# Editing a minibinder against plant DMC1

The target is a flowering-plant homolog of the meiotic recombination protein DMC1, and the starting design is a helical minibinder of 91 residues.

Target sequence: MMASLKAEETSQMQLVEREENDEDEDLFEMIDKLIAQGINAGDVKKLQEAGIHTCNGLMMHTKKNLTGIKGLSEAKVDKICEAAEKIVNFGYMTGSDALIKRKSVVKITTGCQALDDLLGGGIETSAITEAFGEFRSGKTQLAHTLCVTTQLPTNMKGGNGKVAYIDTEGTFRPDRIVPIAERFGMDPGAVLDNIIYARAYTYEHQYNLLLGLAAKMSEEPFRILIVDSIIALFRVDFTGRGELADRQQKLAQMLSRLIKIAEEFNVAVYMTNQVIADPGGGMFISDPKKPAGGHVLAHAATIRLLFRKGKGDTRVCKVYDAPNLAEAEASFQITQGGIADAKD

Starting binder: SKSERIERLVRRLQRAIRRAARISDEPADMERASARVMAQARRLIDLGMSAREARFLIRAAAIRLGVSRSLFMLLMQEFDRQFGEELRREQ

The predicted pose of the binder on its target:
């Protein structure tokens, strides 16, 4: 007992000293760690010669980019990426680092003060916000408003960054951006130039767009990724009862990718979801899909918002499930300048 | 070895960014913190790290360590200004 207590106290003192000396904590996993995962040392050297020296940095590359390295076949790249993912996902961070990371979250105004108040200041970076509701309930109108407000400076409650917009619905309207930009005193042409837009027609295309987006976010200051909608192509591409398990696996894979993008690049993810009458609720894949790693204190929460129609141009947003927000409602109005506070 | 030197420089880079997370938002303080971070990035790139990876490490560390929004944007803008040619060459 006395020896056990002494060993435990020594271990606690070592942990305290490590936490007090932040200079020794590594944030990145060196590429050499792939060797312990069974990757050939010669292949690791090829990565180093291409300028890739961390597992974390490796994971920003597409598999196509990596197969462009001489001597790295598709099969080798698959094994390398799998090994790197395991290494990065088993990493830990201190509670102090987790607290510091939370302070870096940016909140992007929705253009509606009541809705911003409901959300605790706005749409959060490093998190996924899901909006679901009936057709014409305001989800896509908020998406268009965020295309503009994201580009506002931070002292104007903006994100000071570019917008990526993945559209499965065919509902992105560049002409809709113009009056919204004018409302916020921004040049519409400049605003449009800072939105990268892609239309996705299959779930595979949608997923490949996400893979390519990580490379762009490494190069340019994006602040939001909009996905309108997350589920539509899965409903089309996975229609049989025998395909249900495969659909759920692929959707979980896509959501895991979205969480990684949000956390790694400190961008907001705003995704819409369709609602079809369903005994268990909407088509929201709301089972807590685990964010990467065991960093519980730093994990990004999924925020779920229910949109419904009100009278005329009025809409209502309700916090459906969010760990950091009280359950409440806010009303907003759809205007030519995007979403705004409801009159009266 | 070269790998050990790069590993040591990665630790120095993240230490510079950790210190940057503690500074005030005064412009002169931010400019000095940015200069320190860019010096470490230059050393890493000179040793063979790609400019893309160095940019990623700076961005990721700044986010994880909670660098202020003002300083974060300055770091990314200054990196792109100083290493833009390397970034373009690597595309």
């Amino acid at each position: 007992m006395m020896a056990s207590l002494k060993a435990e106290e020594t271990s606690q003192m070592q942990l305290v000293e490590r936490e007090e000396n932040d200079e020794d904590e590594d944030l990145f996993e060196m590429i050499d760690k792939l060797i312990a995962q069974g990757i050939n040392a010669g292949d690791v050297k090829k990565l180093q010669e291409a300028g890739i020296h961390t597992c974390n940095g490796l994971m920003m590359h597409t598999k196509k980019n990596l197969t462009g390295i001489k001597g790295l076949s598709e099969a080798k790249v698959d094994k390398i990426c799998e090994a790197a993912e395991k290494i990065v996902n088993f990493g830990y961070m201190t509670g102090s680092d987790a607290l510091i990371k939370r302070k870096s979250v940016v909140k992007i105004t929705t253009g509606c003060q009541a809705l911003d108040d409901l959300l605790g200041g706005g749409i959060e970076t490093s998190a996924i916000t899901e909006a679901f509701g009936e057709f014409r309930s305001g989800k896509t109108q908020l998406a268009h408003t965020l295309c503009v407000t994201t580009q506002l400076p931070t002292n104007m409650k903006g994100g000071n960054g570019k917008v990526a917009y993945i559209d499965t619905e065919g509902t992105f309207r560049p002409d809709r951006i113009v009056p919204i930009a004018e409302r916020f005193g921004m040049d519409p042409g400049a605003v449009l130039d800072n939105i990268i837009y892609a239309r996705a027609y299959t779930y595979e295309h949608q997923y490949n767009l996400l893979l390519g987006l990580a490379a762009k976010m490494s190069e340019e200051p994006f602040r939001i990724l909009i996905v309108d909608s997350i589920i539509a192509l899965f409903r089309v591409d996975f229609t049989g009862r025998g395909e249900l398990a495969d659909r759920q696996q692929k959707l979980a894979q896509m959501l895991s990718r979205l969480i990684k993008i949000a956390e790694e690049f400190n961008v907001a993810v705003y995704m819409t979801n369709q609602v079809i009458a369903d005994p268990g609720g909407g088509m929201f894949i709301s089972d807590p899909k685990k964010p990467a790693g065991g960093h519980v204190l730093a994990h990004a929460a999924t925020i779920r918002l229910l949109f419904r129609k009100g009278k005329g141009d009025t809409r209502v947003c309700k916090v459906y499930d969010a760990p950091n927000l009280a359950e409440a409602e806010a009303s907003f109005q759809i205007t030519q300048g995007g979403i705004a506070d409801a009159k009266d | 070895s070269k790998s050990e030197r790069i590993e040591r420089l990665v630790r120095r880079l993240q230490r510079a960014i950790r210190r940057a997370a503690r500074i005030s938002d005064e412009p002169a303080d931010m400019e000095r913190a940015s200069a320190r971070v860019m010096a470490q990035a230059r050393r890493l790139i000179d040793l063979g790290m790609s400019a893309r990876e160095a940019r990623f490490l700076i961005r990721a560390a700044a986010i994880r360590l909670g660098v202020s929004r003002s300083l974060f944007m300055l770091l990314m803008q200054e990196f792109d200004r100083q290493f833009g040619e390397e970034l373009r060459r690597e595309q």

The binder's helix 3 lies at the center of the interface. Its Leu57, Ala60 and Ala61 gather around target Phe28, its Phe56 rests against target Met60, and its Arg59 and Ile63 meet target Phe265. Binder Glu53 and the loop before this helix hold the target's Gly51 to Thr54 stretch, while helix 1 runs beside an acidic target loop.

All structures and effects described here come from computer prediction, not measurement. Each variant edits the best binder so far, called the parent.

## 1. p.Phe56Ile and p.Ile63Phe

Together, these helix 3 edits are predicted to make the binder bind worse. Phe56 touches target Asn56, Gly57, Met60 and Glu264, whereas the smaller isoleucine keeps only Met60. At position 63, isoleucine meets target Phe265 and Asn266, but phenylalanine finds no lasting partner. The pose shifts, and either edit could be responsible.

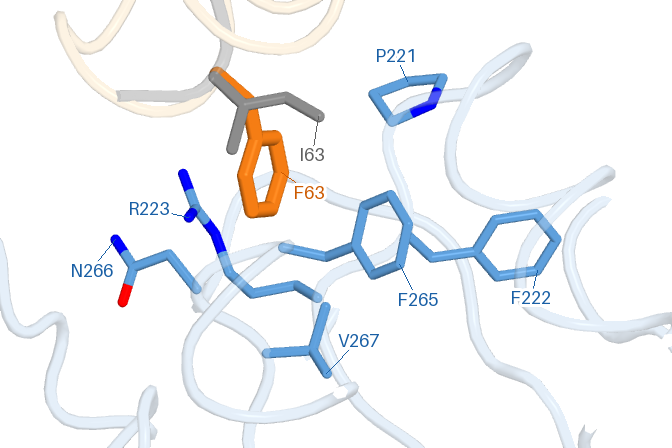
p.Ile63Phe near target Phe265 and Asn266, with the old binder laid onto the new pose, the old side chain gray, the new one orange and target residues blue. Throughout, dashed lines are the polar contacts of just the one model drawn; a bond that most other predictions lack is treated as absent in the text.

## 2. p.Met49Ile and p.Leu57Val

With this pair, modelled binding deteriorates sharply versus the parent. In the parent, loop residue Met49 leans on target His53, and Leu57 on target Phe28 and Thr54. The variant cannot be placed reliably, so there are no new contacts to compare. The shorter, beta-branched replacements may fail to reach those partners.

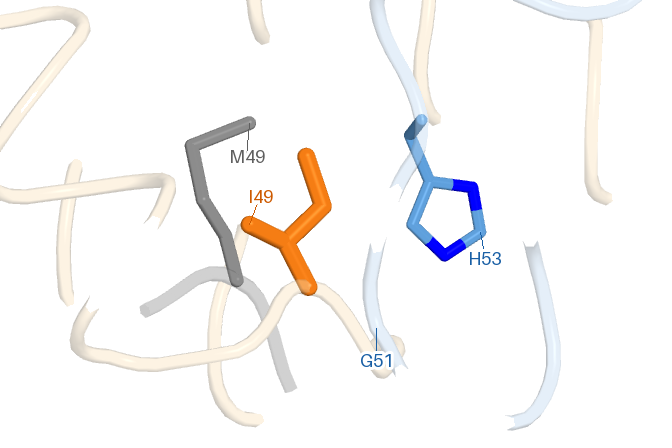
p.Met49Ile beside target Gly51 and His53.

## 3. p.Ser50Thr and p.Leu57Phe

The computed verdict on these edits is unfavorable. Threonine keeps the loop's backbone-to-backbone hydrogen bond with target Gly51 but loses the one from serine's side chain. Phe57 retains target Phe28 and gives up Thr54. As the pose shifts, binder Ala60 and Ala61 also leave target Phe28, suggesting that the larger ring crowds this patch.

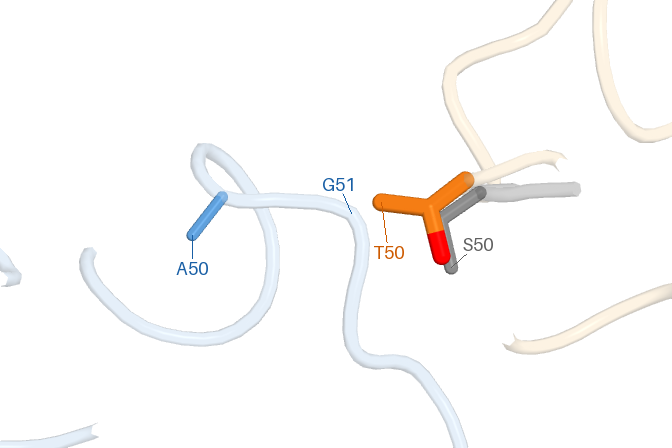
p.Ser50Thr beside target Ala50 and Gly51.

## 4. p.Arg59Ala and p.Ile63Gln

Predicted binding moves upward after these helix 3 edits. Position 59 trades target Phe265 for Ser218, while Gln63 stays against target Phe265 and adds a hydrogen bond to the backbone of target Met217. The binder resettles, bringing its Phe56 onto target Phe265 and its Arg64 to target Ser104 and Glu264.

Removing a bulky arginine may allow a closer fit, and an amide suits exposed backbone, but the two contributions cannot be separated here. This variant becomes the parent.

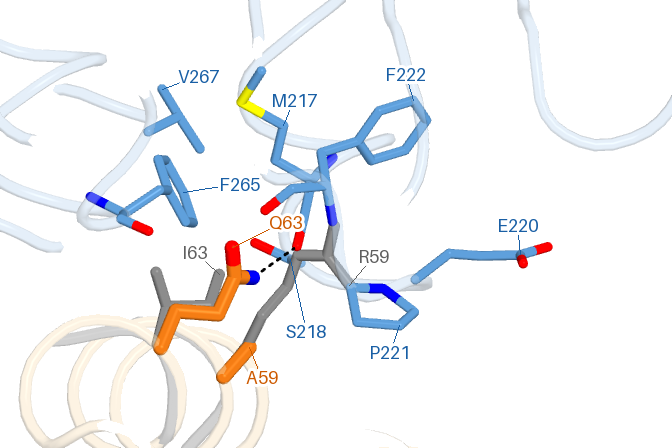
p.Ile63Gln and p.Arg59Ala near target Met217, Ser218 and Phe265, with the old binder laid onto the new pose.

## 5. p.Met49Ala and p.Ala60Val

These edits are expected to weaken binding. Where Met49 rests on target His53, alanine only grazes it. Val60 keeps target Phe28 and adds Phe265, but binder Arg64 loses its hold on target Leu27. Both the trimmed loop residue and the extra bulk on helix 3 are plausible causes.

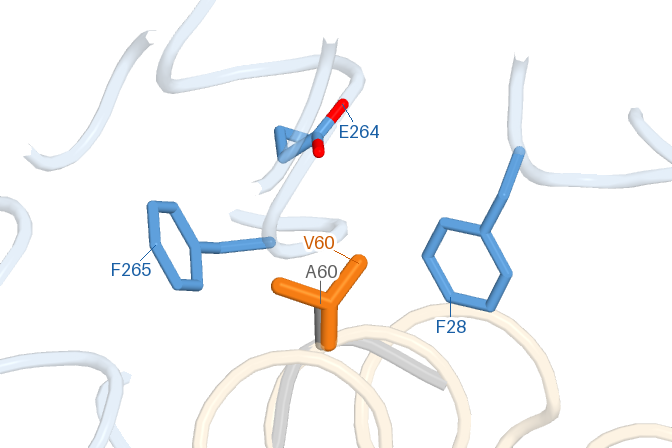
p.Ala60Val among target Phe28, Glu264 and Phe265.

## 6. p.Arg15Ser and p.Leu57Thr

Here, computed binding falls far below the parent's. On helix 1, Arg15 forms a hydrogen bond with target Asn21 and a salt bridge with target Asp24, and serine keeps neither. Thr57 still touches target Phe28 but loses Thr54. Every replacement of binder Leu57 has accompanied a decline, which suggests leucine fits well, although it has never been changed alone.

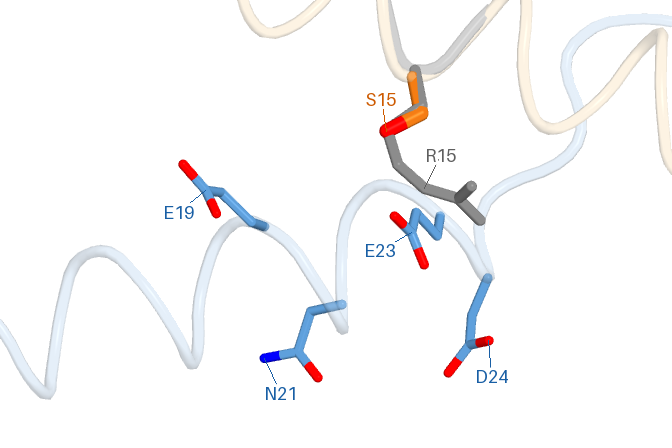
p.Arg15Ser near target Asn21, Glu23 and Asp24.

## 7. p.Ser50Thr

Evaluated by itself, this loop edit is predicted to be unfavorable. The main chains still pair at target Gly51, and again the side-chain hydrogen bond disappears. Threonine has a hydroxyl too, but its extra methyl group probably makes the required orientation harder to adopt.

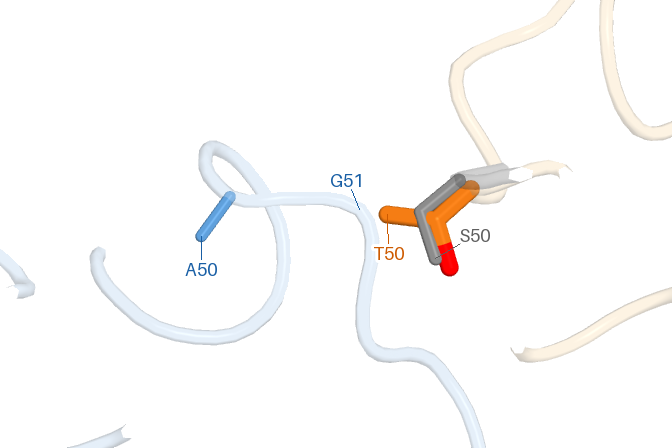
p.Ser50Thr next to target Ala50 and Gly51.

## 8. p.Gln63Phe

Modelled binding moves downward after this edit. The ring lies against target Phe265 and Asn266 but cannot reproduce glutamine's hydrogen bond to target Met217. Elsewhere, binder Arg15 loses its salt bridge and binder Phe72 leaves target Glu220. A rigid aromatic side chain may be an awkward shape for this site.

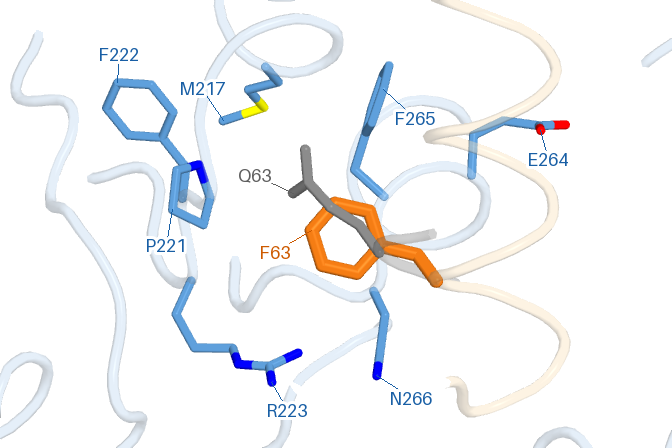
p.Gln63Phe among target Met217, Phe265 and Asn266.

## 9. p.Ile6Phe and p.Phe72Gln

With these edits, the binder is predicted to bind much as before. Position 6, on helix 1, touches target His53 with either side chain. On helix 4, Gln72 gives up phenylalanine's contacts with target Glu220 and Pro221. Those contacts may matter little, or gains such as binder Val10 meeting target Phe28 may offset them. The parent stays.

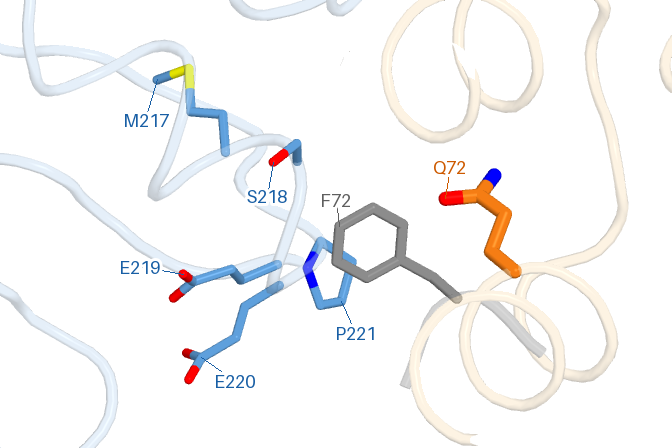
p.Phe72Gln near target Glu220 and Pro221.

## 10. p.Ala60Asn

Computed binding holds steady with this edit. Asparagine preserves alanine's contact with target Phe28 and adds hydrogen bonds to the backbone and side chain of target Glu264. The new bonds may only repay the cost of stripping water from polar groups. The edit is not carried forward.

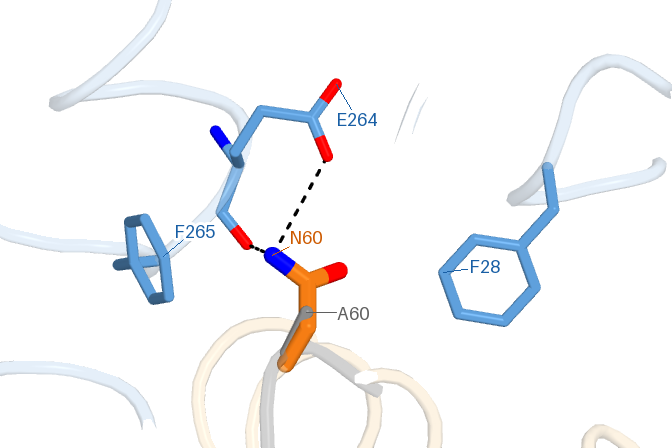
p.Ala60Asn beside target Phe28, Glu264 and Phe265.

## 11. p.Glu7Asp and p.Gln14Met

The prediction for this helix 1 pair is unfavorable. Asp7 keeps touching target Met30 and avoids glutamate's close approach to the like-charged target Asp26. Met14 lies against target Leu27 and Phe28 but lacks glutamine's hydrogen bonds to the backbone of target Glu25 and Leu27. Losing those bonds seems the likelier cause.

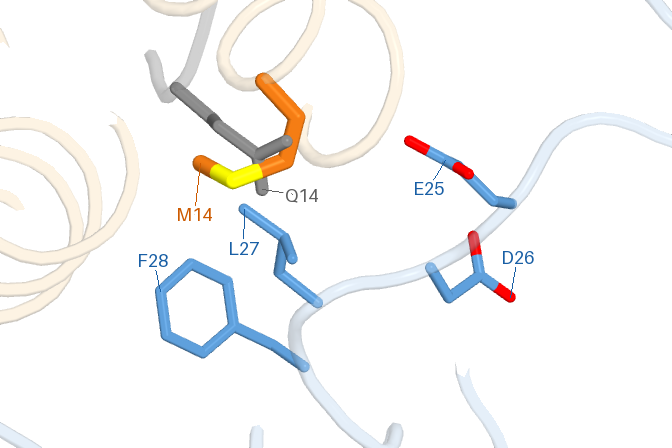
p.Gln14Met along target Glu25, Asp26, Leu27 and Phe28.

## 12. p.Met76Arg

Predicted binding moves sharply upward after this single edit on helix 4. Methionine only brushes target Ser218 and Glu219, whereas arginine lies against Glu219 and hydrogen-bonds to its backbone. Binder Arg55 now forms a salt bridge with that same glutamate, and binder Gln63 gains target Pro221 and the backbone of Phe222.

A long, positive hydrogen-bond donor appears well matched to this acidic target loop. The variant becomes the parent.

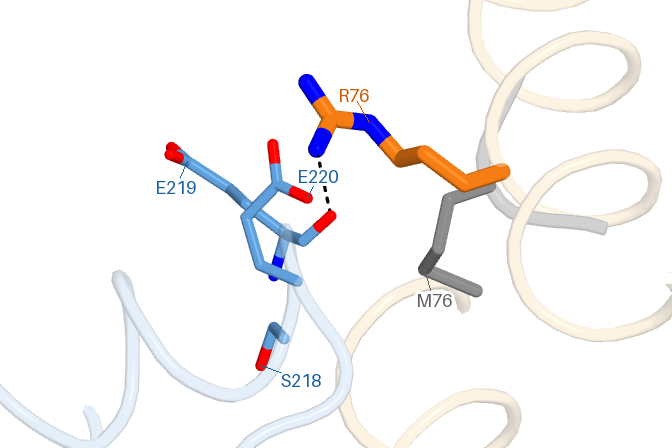
p.Met76Arg beside target Ser218, Glu219 and Glu220.

## 13. p.Gln63Met and p.Arg69Ile

These edits are expected to leave binding about the same. Met63 loses the hydrogen bond to target Phe222 but remains against target Pro221 and Phe265. On helix 4, Ile69 touches target Asn160 and Pro221, as arginine does. A flexible shape may count for more than polarity at binder position 63. Neither edit is kept.

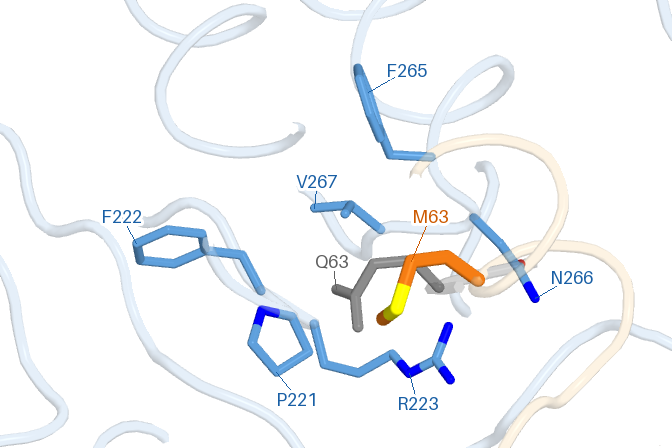
p.Gln63Met among target Pro221, Phe222 and Phe265.

## 14. p.Arg55Lys and p.Met73Tyr

With this pair, modelled binding improves over the parent. Lys55 on helix 3 preserves the salt bridge to target Glu219, and Tyr73 on helix 4 takes over methionine's contact with target Pro221. Nearby, binder Arg69 gains target Gly161 and binder Phe72 gains target Glu219.

Aromatic rings often stack well on proline, which may help, though the contacts do not single out either edit. Both are carried forward.

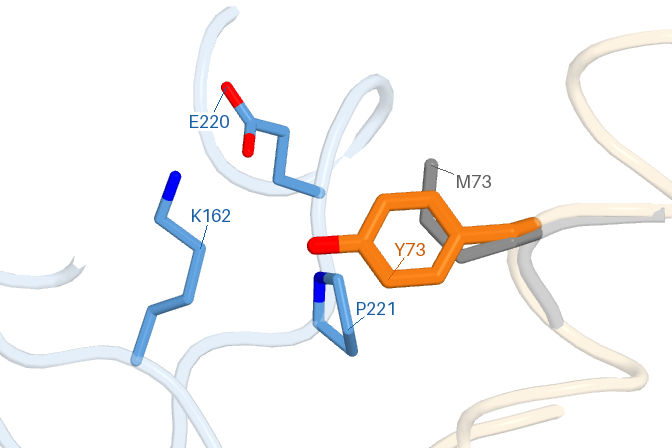
p.Met73Tyr near target Lys162, Glu220 and Pro221.

## 15. p.Ala61Pro and p.Arg64His

The computed call on these helix 3 edits is strongly unfavorable. Pro61 still touches target Phe28, but proline tends to distort a helix, and neighboring binder Ala60 loses that contact. His64 exchanges arginine's hydrogen bond to target Leu27 and salt bridge with target Glu264 for contacts with target Ser104, Glu263 and Asn266. Either change could account for the drop.

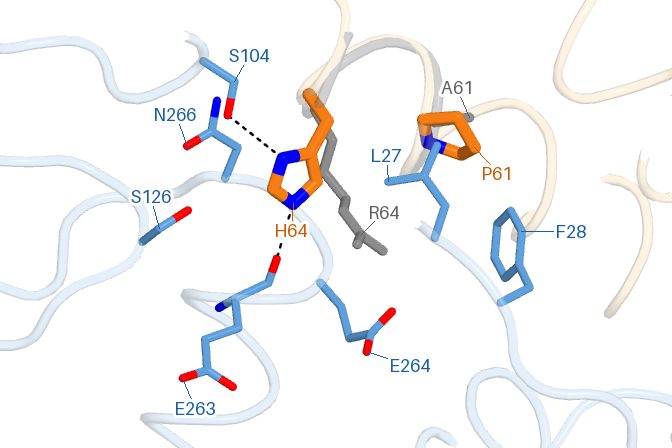
p.Arg64His and p.Ala61Pro near target Leu27, Phe28, Ser104 and Glu264.

## The best design

The best design is variant 14, which carries p.Arg55Lys, p.Arg59Ala, p.Ile63Gln, p.Met73Tyr and p.Met76Arg. Its interface is modelled with confidence, and it is predicted to bind far better than the starting design.

Final binder: SKSERIERLVRRLQRAIRRAARISDEPADMERASARVMAQARRLIDLGMSAREAKFLIAAAAQRLGVSRSLFYLLRQEFDRQFGEELRREQ

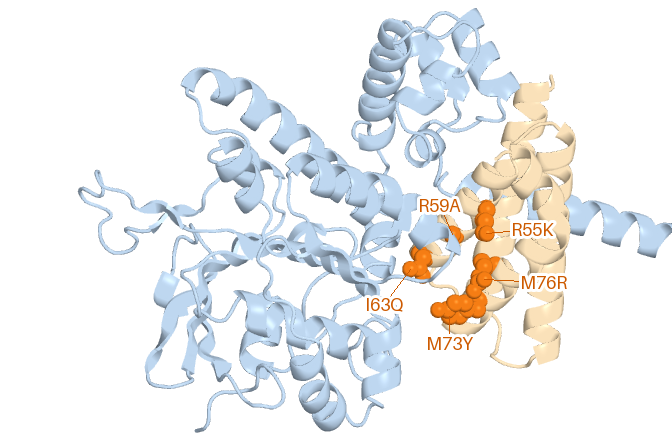
The final complex, with the target pale blue, the binder pale orange and the side chains that differ from the start as orange spheres.

## What this target wants

The predictions favor a hydrophobic center on binder helix 3, with Phe56 against target Met60 and Phe265, and binder Leu57, Ala60 and Ala61 around target Phe28. Alanine at binder position 59 works well alongside a flexible residue at 63, either glutamine or, apparently, methionine.

Around that center, they favor polar side chains that reach the target's backbone: binder Ser50 at target Gly51, probably binder Gln14 at target Glu25 and Leu27, and above all binder Arg76 at target Glu219. The binder's Lys55 and Tyr73, taken together, further improve the modelled fit near target Glu219 and Pro221.

Single edits argue against threonine at binder position 50 and phenylalanine at 63. Paired edits add less certain warnings against replacing binder Leu57, shortening Met49 or Phe56, and combining proline at 61 with histidine at 64. Extra hydrogen bonds do not guarantee better predicted binding, as binder Asn60 shows.